# Side-chain changes in an antibody Fv against a DUF2442 protein

The target was a DUF2442 domain-containing protein from Pseudomonadota: MTISAKNVYFEKDCMWVELSDARTIGVPLVWFPRLVGASLEQLNQYELSPRGIHWDNLNEDISVEGLLKGQGDFGIFSKQSA

The starting binder was this antibody Fv: VH: EVQLVESGGGLVQPKGSLKLSCAASGFTLKYYAMNWVRQAPGKGLEWVARIKSYVEDYVTYYADSVKDRFTISRDDSQSMLYLQMNNLKTEDTAMYYCVRSFFEYWGQGTSVTVSS VL: DIQMTQSPASLSASVGETVTITCRASGNIDNQLAWFQQKQGKSPQLLVYNAKYLLDGVPSRFSGSGSGTQYSLKINSLQPEDFGSYYCQHDSDSSSTFGGGTKLEIK

Structure prediction before any mutation:
Amino acid sequence: MTISAKNVYFEKDCMWVELSDARTIGVPLVWFPRLVGASLEQLNQYELSPRGIHWDNLNEDISVEGLLKGQGDFGIFSKQSA
Amino acid sequence: EVQLVESGGGLVQPKGSLKLSCAASGFTLKYYAMNWVRQAPGKGLEWVARIKSYVEDYVTYYADSVKDRFTISRDDSQSMLYLQMNNLKTEDTAMYYCVRSFFEYWGQGTSVTVSS
Amino acid sequence: DIQMTQSPASLSASVGETVTITCRASGNIDNQLAWFQQKQGKSPQLLVYNAKYLLDGVPSRFSGSGSGTQYSLKINSLQPEDFGSYYCQHDSDSSSTFGGGTKLEIK
């Protein structure tokens, strides 16, 4: 069973992704540098596919599987230092 | 640690063929688009080709200068990226770099010389 | 396709000086521009992404600016390790284009 994104919205410094298994996850925008600094209008121009979230306007493609494993554009983000 | 290690460069005659390899480690290749970038001796950087991740069905793109002569491919299960170069020309002489999707990691390059 | 025009092609400066390298795009690229440094005999290294954000570990004496079609990389108080070549880059879904490069040499 493949988990997909059903809806995406943005609040503060986070992207919120509603998943096909009824979870909603919050992801810091800094995980995806190409989204940082974009206007809300640009961020809302995404398209959903069975496997990912895509921004042709920002040249960003995000794997939902990768997102669930903590994968960001520059690598895996770990817990911040205590 | 992310590492990209290119291999397969060498001396080849015009109209010849060569296949470059890039071994990726320290990250899960399947989630990243991958690029080849080249640099002729004493010259600037030139993007050559891209292959998207499995998320975009491995769609490929090529610079006009290499279109129909070069083929980018990948094997995610073995963490390998390839560039098949056919009908080589002297202007293809360059250092070839394997580059991850956001250009944040580059290999050390492999040298290709196309000369009679 | 977007073309990138980078200037100057070469630049001589002394340690401690401030320099600016410019890059002009043939059309609006909406800050989708990166800057790279390449030292002699080494692979390029990413310095700036999205026109103005520094990659972690890049010294704060580097700064990127610009919008639309015109972008700049500024290096304040040059250090000996800053000499080398610099490239701007516009990256799109289907292609990528580098500027012609700027050689920054010690005066």

Numbering runs sequentially along each chain, and binder residues carry a VH or VL label. All structures and effects here came from a structural model, so they are plausible predictions that nobody has measured.

At the starting site, CDR-H1 and CDR-H2 covered target R51, the strand residues D61 and S63, and the helical E65 and G66. CDR-H3 reached target R34 and the stretch around D73 and F74. On the VL side, CDR-L2 lay against target P33, V36 and G37, while CDR-L3 met R34 and N59. Each candidate was compared with the incumbent, the best design up to that point.

## VH Y54→R

VH Y54→R greatly weakened predicted binding to the target. This CDR-H2 tyrosine had rested against target R51, bonded to it through the backbone, and hydrogen-bonded to S63 and E65. With arginine, the model could not place the binder reliably. A positive charge might look attractive beside target E65, but it would also lie near R51, and a flexible chain probably made a poor substitute for the ring. The starting design remained the incumbent.

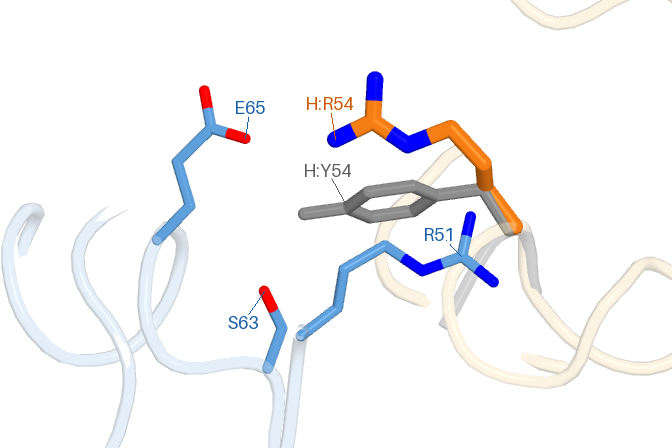
VH Y54→R is laid onto the earlier pose near target R51, S63 and E65, with the old side chain gray, the new one orange and target residues blue. Each close-up shows one of several predicted models, with close polar atoms joined by dashes; a bond that most other predictions lack is treated as absent in the text.

## VH E104→N

What VH E104→N did, basically, was reduce predicted binding. The glutamate, in CDR-H3, had leaned on target F74. The shorter asparagine may have lost that contact, but its complex was too uncertain to show a cause. Glutamate stayed.

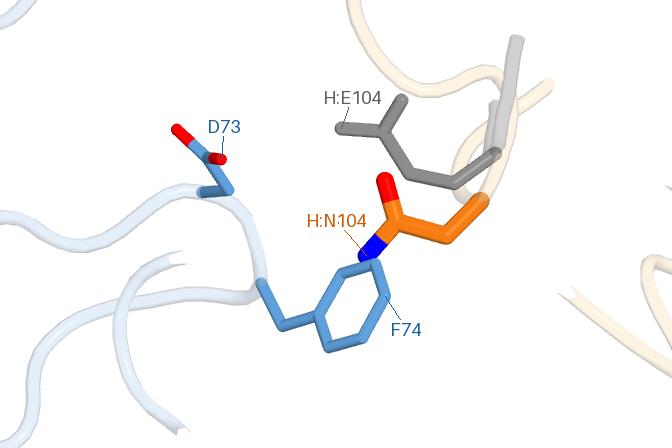
VH E104→N is shown beside target D73 and F74.

## VH Y31→P

When the binder carried VH Y31→P, its modelled affinity fell sharply. The CDR-H1 tyrosine had spread across target S63, E65, G66 and Q71, with a hydrogen bond to E65. No dependable arrangement emerged for proline, which presumably could not cover that surface and may also have distorted the loop. The change was dropped.

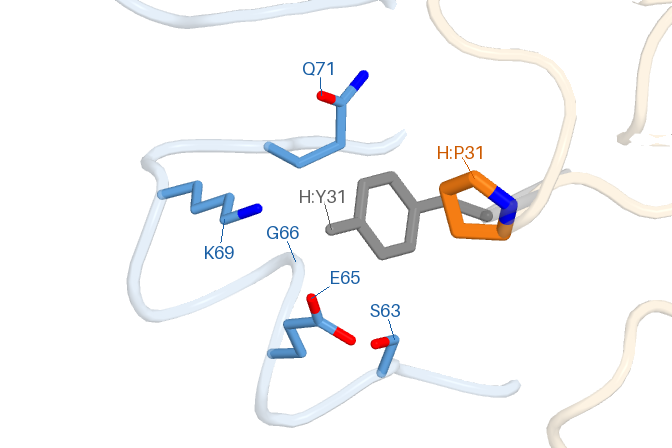
VH Y31→P is overlaid on the earlier pose with target S63, E65, G66, K69 and Q71.

## VH Y31→K + VH Y54→E + VL D93→L

VH Y31→K + VH Y54→E + VL D93→L was worth a look, because it severely impaired computed binding. Both tyrosines around target S63 and E65 gave way to charged chains, and the CDR-L3 aspartate near target N59 and D61 became hydrophobic. The model found no convincing fit. Losing the rings was a likely cause, though the blame could not be divided, and the incumbent stood.

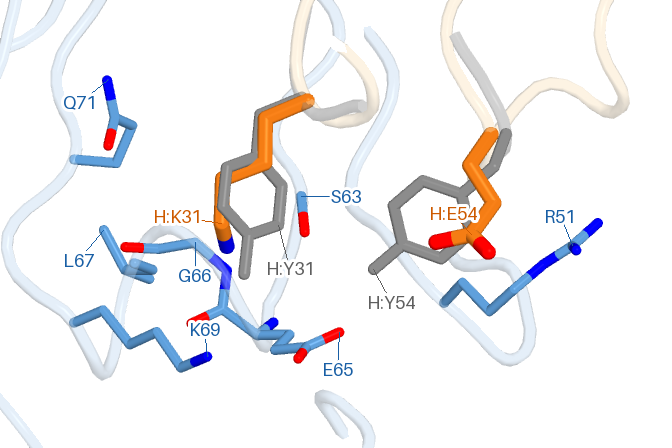
VH Y31→K + VH Y54→E is laid onto the earlier pose among target residues including R51, S63, E65 and Q71.

## VL D93→N

VL D93→N strengthened predicted binding. The aspartate had made a backbone hydrogen bond to target N59, but it had also held a negative charge close to target D61. Asparagine, similar in size and neutral, only grazed those residues. Relief from repulsion apparently mattered more than the lost bond, and this candidate became the incumbent.

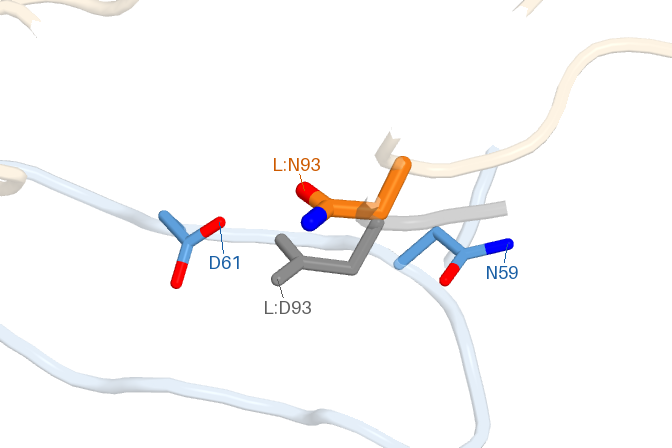
VL D93→N appears with target N59 and D61.

## VH Y54→T

What VH Y54→T did was lower the expected affinity. Threonine preserved the backbone hydrogen bond to target R51, but gave up the packing against R51 and S63 and the hydrogen bonds to S63 and E65. It still had a hydroxyl, seemingly on too short a side chain to reach. Tyrosine was retained.

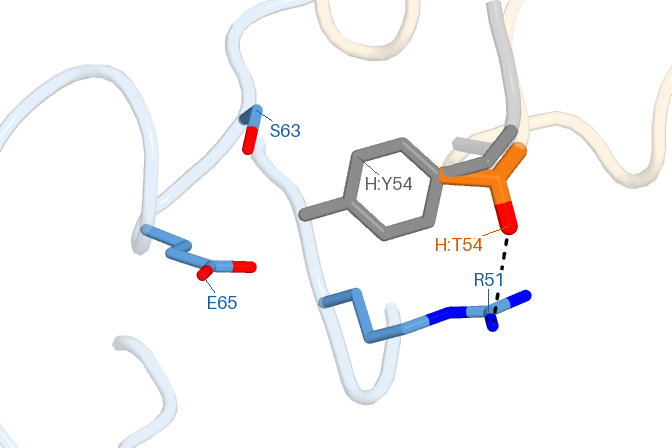
VH Y54→T is drawn with target R51, S63 and E65.

## VH F27→I + VH Y32→S + VH Y105→M

With VH F27→I + VH Y32→S + VH Y105→M, predicted affinity held roughly steady. In CDR-H1, VH F27 had brushed target Q71, while VH Y32 had lain against Q71 and hydrogen-bonded to it and to the G72 backbone. Neither replacement kept a lasting contact, and VH position 105 in CDR-H3 had none before or after. Those hydrogen bonds thus seemed dispensable. The changes were not kept.

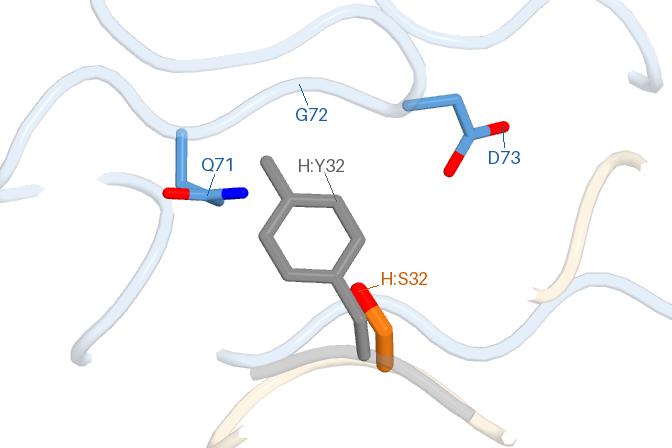
VH Y32→S is shown near target Q71, G72 and D73.

## VH Y31→F

VH Y31→F deserved a look, because it improved modelled binding. Phenylalanine lost the hydrogen bond to target E65 but still covered S63, E65, G66, K69 and Q71. The ring therefore seemed to be the useful part, and the hydroxyl's bond may not have repaid the cost of taking it out of water. This candidate took over as incumbent.

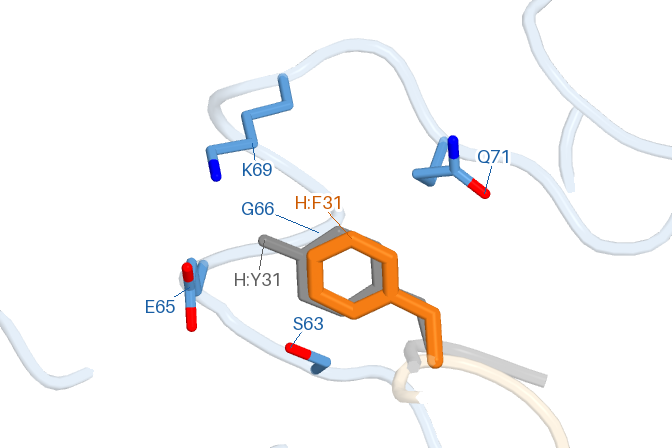
VH Y31→F appears with target S63, E65, G66, K69 and Q71.

## VH E56→R

VH E56→R strengthened computed binding. The CDR-H2 glutamate had pressed against target D61, acid against acid. Arginine lay along target H54 and D61 and formed salt bridges with target D56 and D61, while VH K52 gained a hydrogen bond to target N59. Reversing the charge plausibly turned repulsion into attraction at this acidic patch. The change was carried forward.

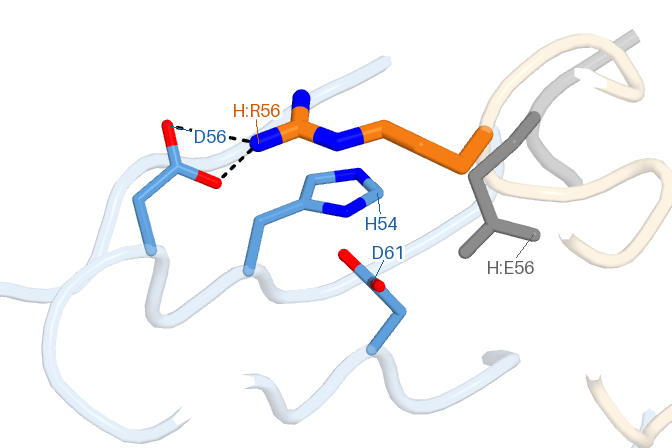
VH E56→R is shown with target H54, D56 and D61.

## VL Y49→L + VL L54→F + VL D56→N

What VL Y49→L + VL L54→F + VL D56→N did, basically, was boost predicted binding. At VL framework position 49, leucine kept the contact with target P33 and exchanged V36 for F77. In CDR-L2, VL L54 had only skimmed target S78, whereas the backbone of VL F54 hydrogen-bonded to S78 and S81. VL N56 kept the aspartate's bond to the target S78 backbone, nestled against that residue, and added bonds to the backbones of target G75 and I76.

Elsewhere, VL Y53 picked up target F77 and VL N93 picked up target D56, while VH S101 lost a backbone bond to target R34. A closer fit along the target's G75 to S81 loop was the likely benefit, though no single change could claim it. All three entered the incumbent.

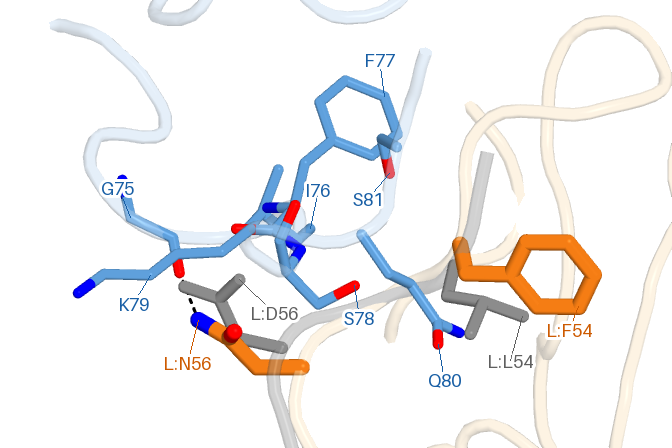
VL D56→N + VL L54→F is drawn beside target G75 through S81.

## VH F31→T

When the binder carried VH F31→T, its expected affinity fell. Where the ring had covered target S63, E65, G66 and Q71, threonine scarcely reached Q71. VH Y54 also lost its packing against target S63, and VH V55 against target H54, suggesting that the ring helped seat CDR-H2. Phenylalanine stayed.

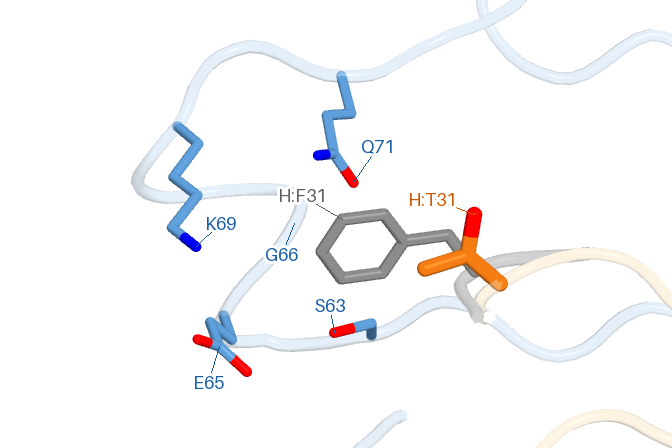
VH F31→T is shown with target S63, E65, G66, K69 and Q71.

## VH K30→Q

VH K30→Q was worth a look, because it hardly moved predicted binding. This CDR-H1 lysine had formed a salt bridge with target E65 while sitting near the positive target K69. Glutamine made only a glancing contact with E65. An attraction and a repulsion had gone together and perhaps cancelled. The incumbent kept its lysine.

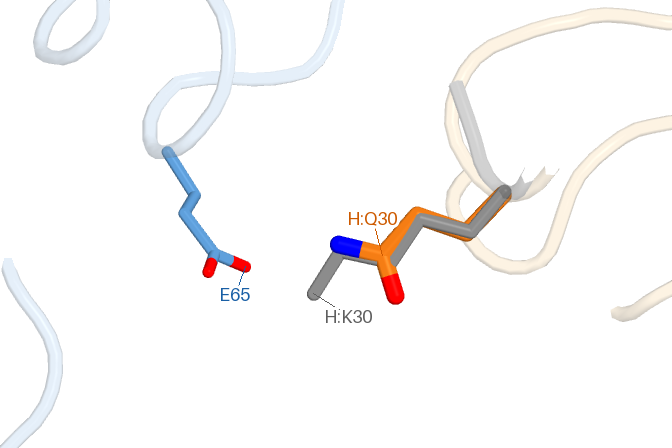
VH K30→Q appears beside target E65.

## VH F31→D + VH Y32→F + VH Y54→F

VH F31→D + VH Y32→F + VH Y54→F weakened modelled binding. VH D31 merely brushed target Q71, and VH F32 lost the tyrosine's faint contacts with Q71, G72 and D73. VH F54 still leaned on target R51, but without the tyrosine's hydrogen bonds or its contact with S63.

The salt bridge from VH K30 to target E65 and the packing of VH E104 against target I76 also went, although VH S101 regained its bond to target R34. A looser hold around target S63 and E65 probably explained the combined result, and the candidate was set aside.

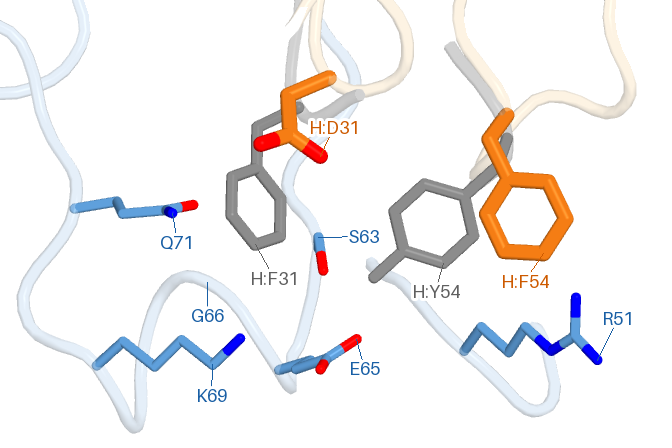
VH Y54→F + VH F31→D is drawn with target R51, S63, E65, G66, K69 and Q71.

## VL D91→Y

In essence, VL D91→Y reduced computed binding. The CDR-L3 aspartate had lain against target R34, formed a salt bridge with it and hydrogen-bonded to target N59. Tyrosine kept only the packing. Bulk apparently could not replace an acid that faced a positive partner, so aspartate remained.

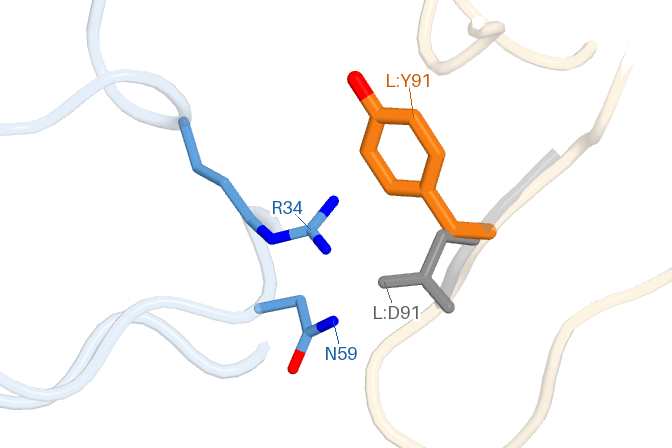
VL D91→Y is shown with target R34 and N59.

## VH F31→L

With VH F31→L in the binder, predicted affinity dropped. Leucine held on to target G66 and Q71 but no longer covered S63 and E65. Being hydrophobic was seemingly not enough here, and a flat ring probably spanned the surface better than a branched chain. The incumbent was unchanged.

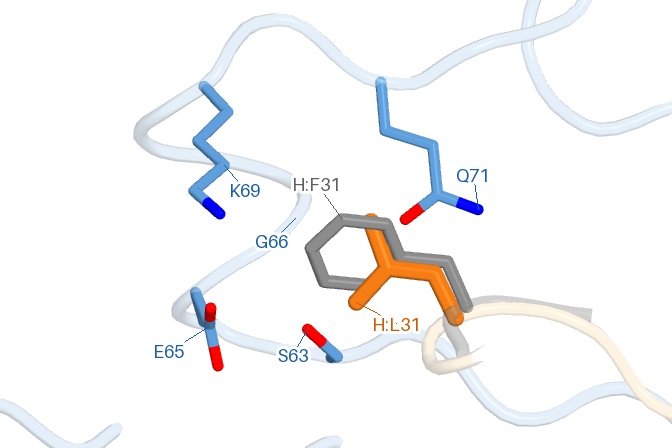
VH F31→L appears with target S63, E65, G66, K69 and Q71.

## VH F31→W + VL D30→N + VL N93→D

VH F31→W + VL D30→N + VL N93→D merited a look, because it impaired predicted binding. Tryptophan contacted target S63, E65 and Q71 but missed G66, and VH Y54 lost its hold on target S63. VL position 30, in CDR-L1, just grazed target Q42 either way. VL D93 still touched target D56, but returned a negative charge to the neighbourhood of D56 and D61. The larger ring, the renewed repulsion or both could have been responsible. None of the changes was adopted.

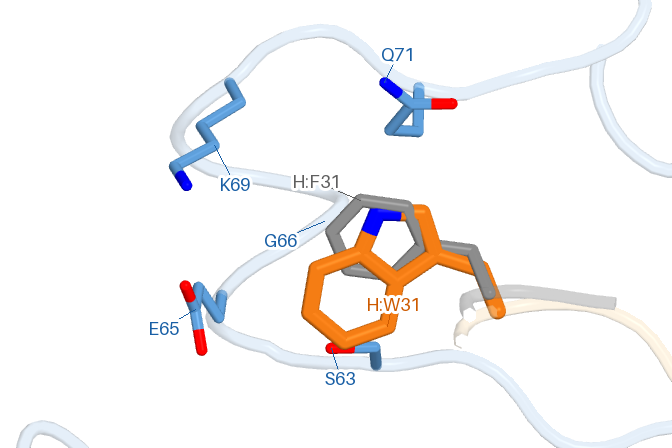
VH F31→W is drawn with target S63, E65, G66, K69 and Q71.

## VL F54→L

VL F54→L left modelled binding essentially unchanged. The restored leucine still bonded through its backbone to target S78 and S81. VH Y32 gained contact with target D73, while VH E104 let go of target I76 and VL N56 lost its bond to target G75. This reversal suggested that the earlier gain had owed more to VL L49, VL N56 or both than to the phenylalanine. The incumbent nevertheless kept VL F54.

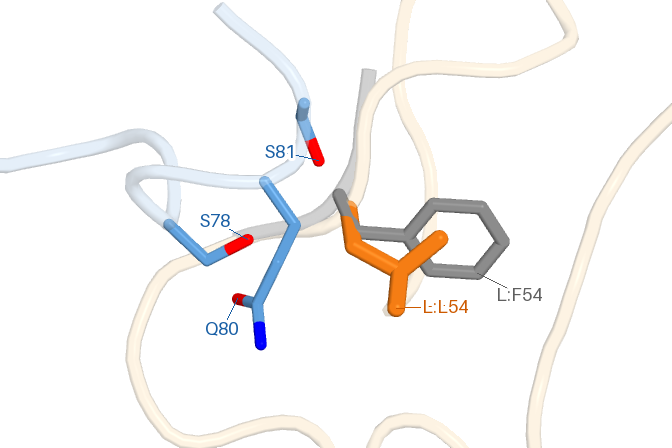
VL F54→L is shown beside target S78, Q80 and S81.

## VH Y32→D + VH R56→K + VL N93→L

What VH Y32→D + VH R56→K + VL N93→L did, basically, was leave predicted binding about as it was. VH D32 lost contacts that had already been faint. VH K56 kept the salt bridge to target D56 and still touched D61, but lost the D61 bridge and the H54 contact. VL L93 rested against target D56 as asparagine had. Target R34 gained a backbone bond from VH S101, along with a nearby like charge from VH R50. A positive VH 56 and an uncharged VL 93 may have been sufficient, though offsetting effects were possible. The incumbent stood.

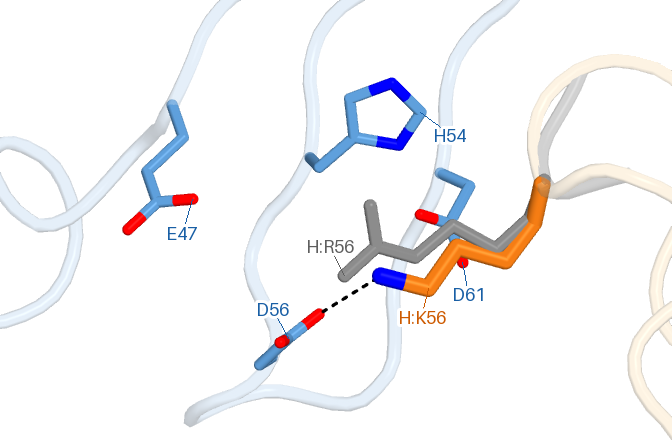
VH R56→K appears with target E47, H54, D56 and D61.

## The resulting design and what the target favored

The best design carried VH Y31→F + VH E56→R + VL Y49→L + VL L54→F + VL D56→N + VL D93→N. It was predicted to bind far better than the starting Fv, with a confidently modelled interface.

Its sequence was: VH: EVQLVESGGGLVQPKGSLKLSCAASGFTLKFYAMNWVRQAPGKGLEWVARIKSYVRDYVTYYADSVKDRFTISRDDSQSMLYLQMNNLKTEDTAMYYCVRSFFEYWGQGTSVTVSS VL: DIQMTQSPASLSASVGETVTITCRASGNIDNQLAWFQQKQGKSPQLLVLNAKYFLNGVPSRFSGSGSGTQYSLKINSLQPEDFGSYYCQHDSNSSSTFGGGTKLEIK

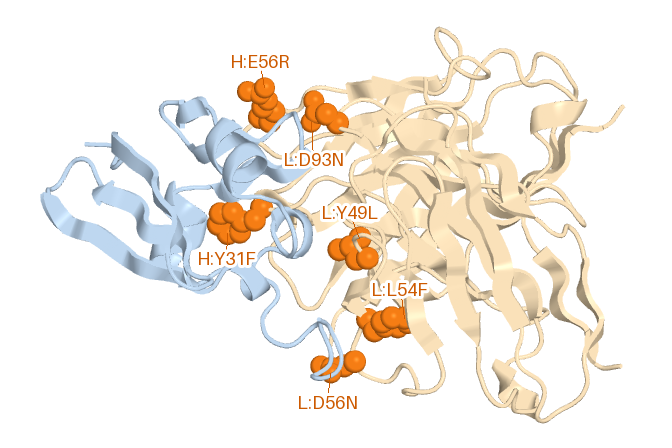
The whole final complex is shown with the target pale blue, the binder pale orange and the side chains that differ from the start as orange spheres.

Around target S63 and E65, the predictions favored aromatic rings with different jobs: phenylalanine at VH 31 for broad packing, and tyrosine at VH 54 for packing and hydrogen bonds. Near target D56 and D61, they favored a positive side chain at VH 56 and a neutral one at VL 93, while target R34 called for aspartate at VL 91. Along the target's G75 to S81 loop, they favored VL L49 and VL N56 as a pair, offering a hydrophobic contact for F77 and hydrogen bonds to the backbone. VH 30, VH 32 and VL 54 appeared more forgiving.

The predictions argued against placing acids beside target D56 and D61, giving up the ring at VH 31 or VH 54, removing the acid that faced target R34, and exchanging VH E104 for asparagine.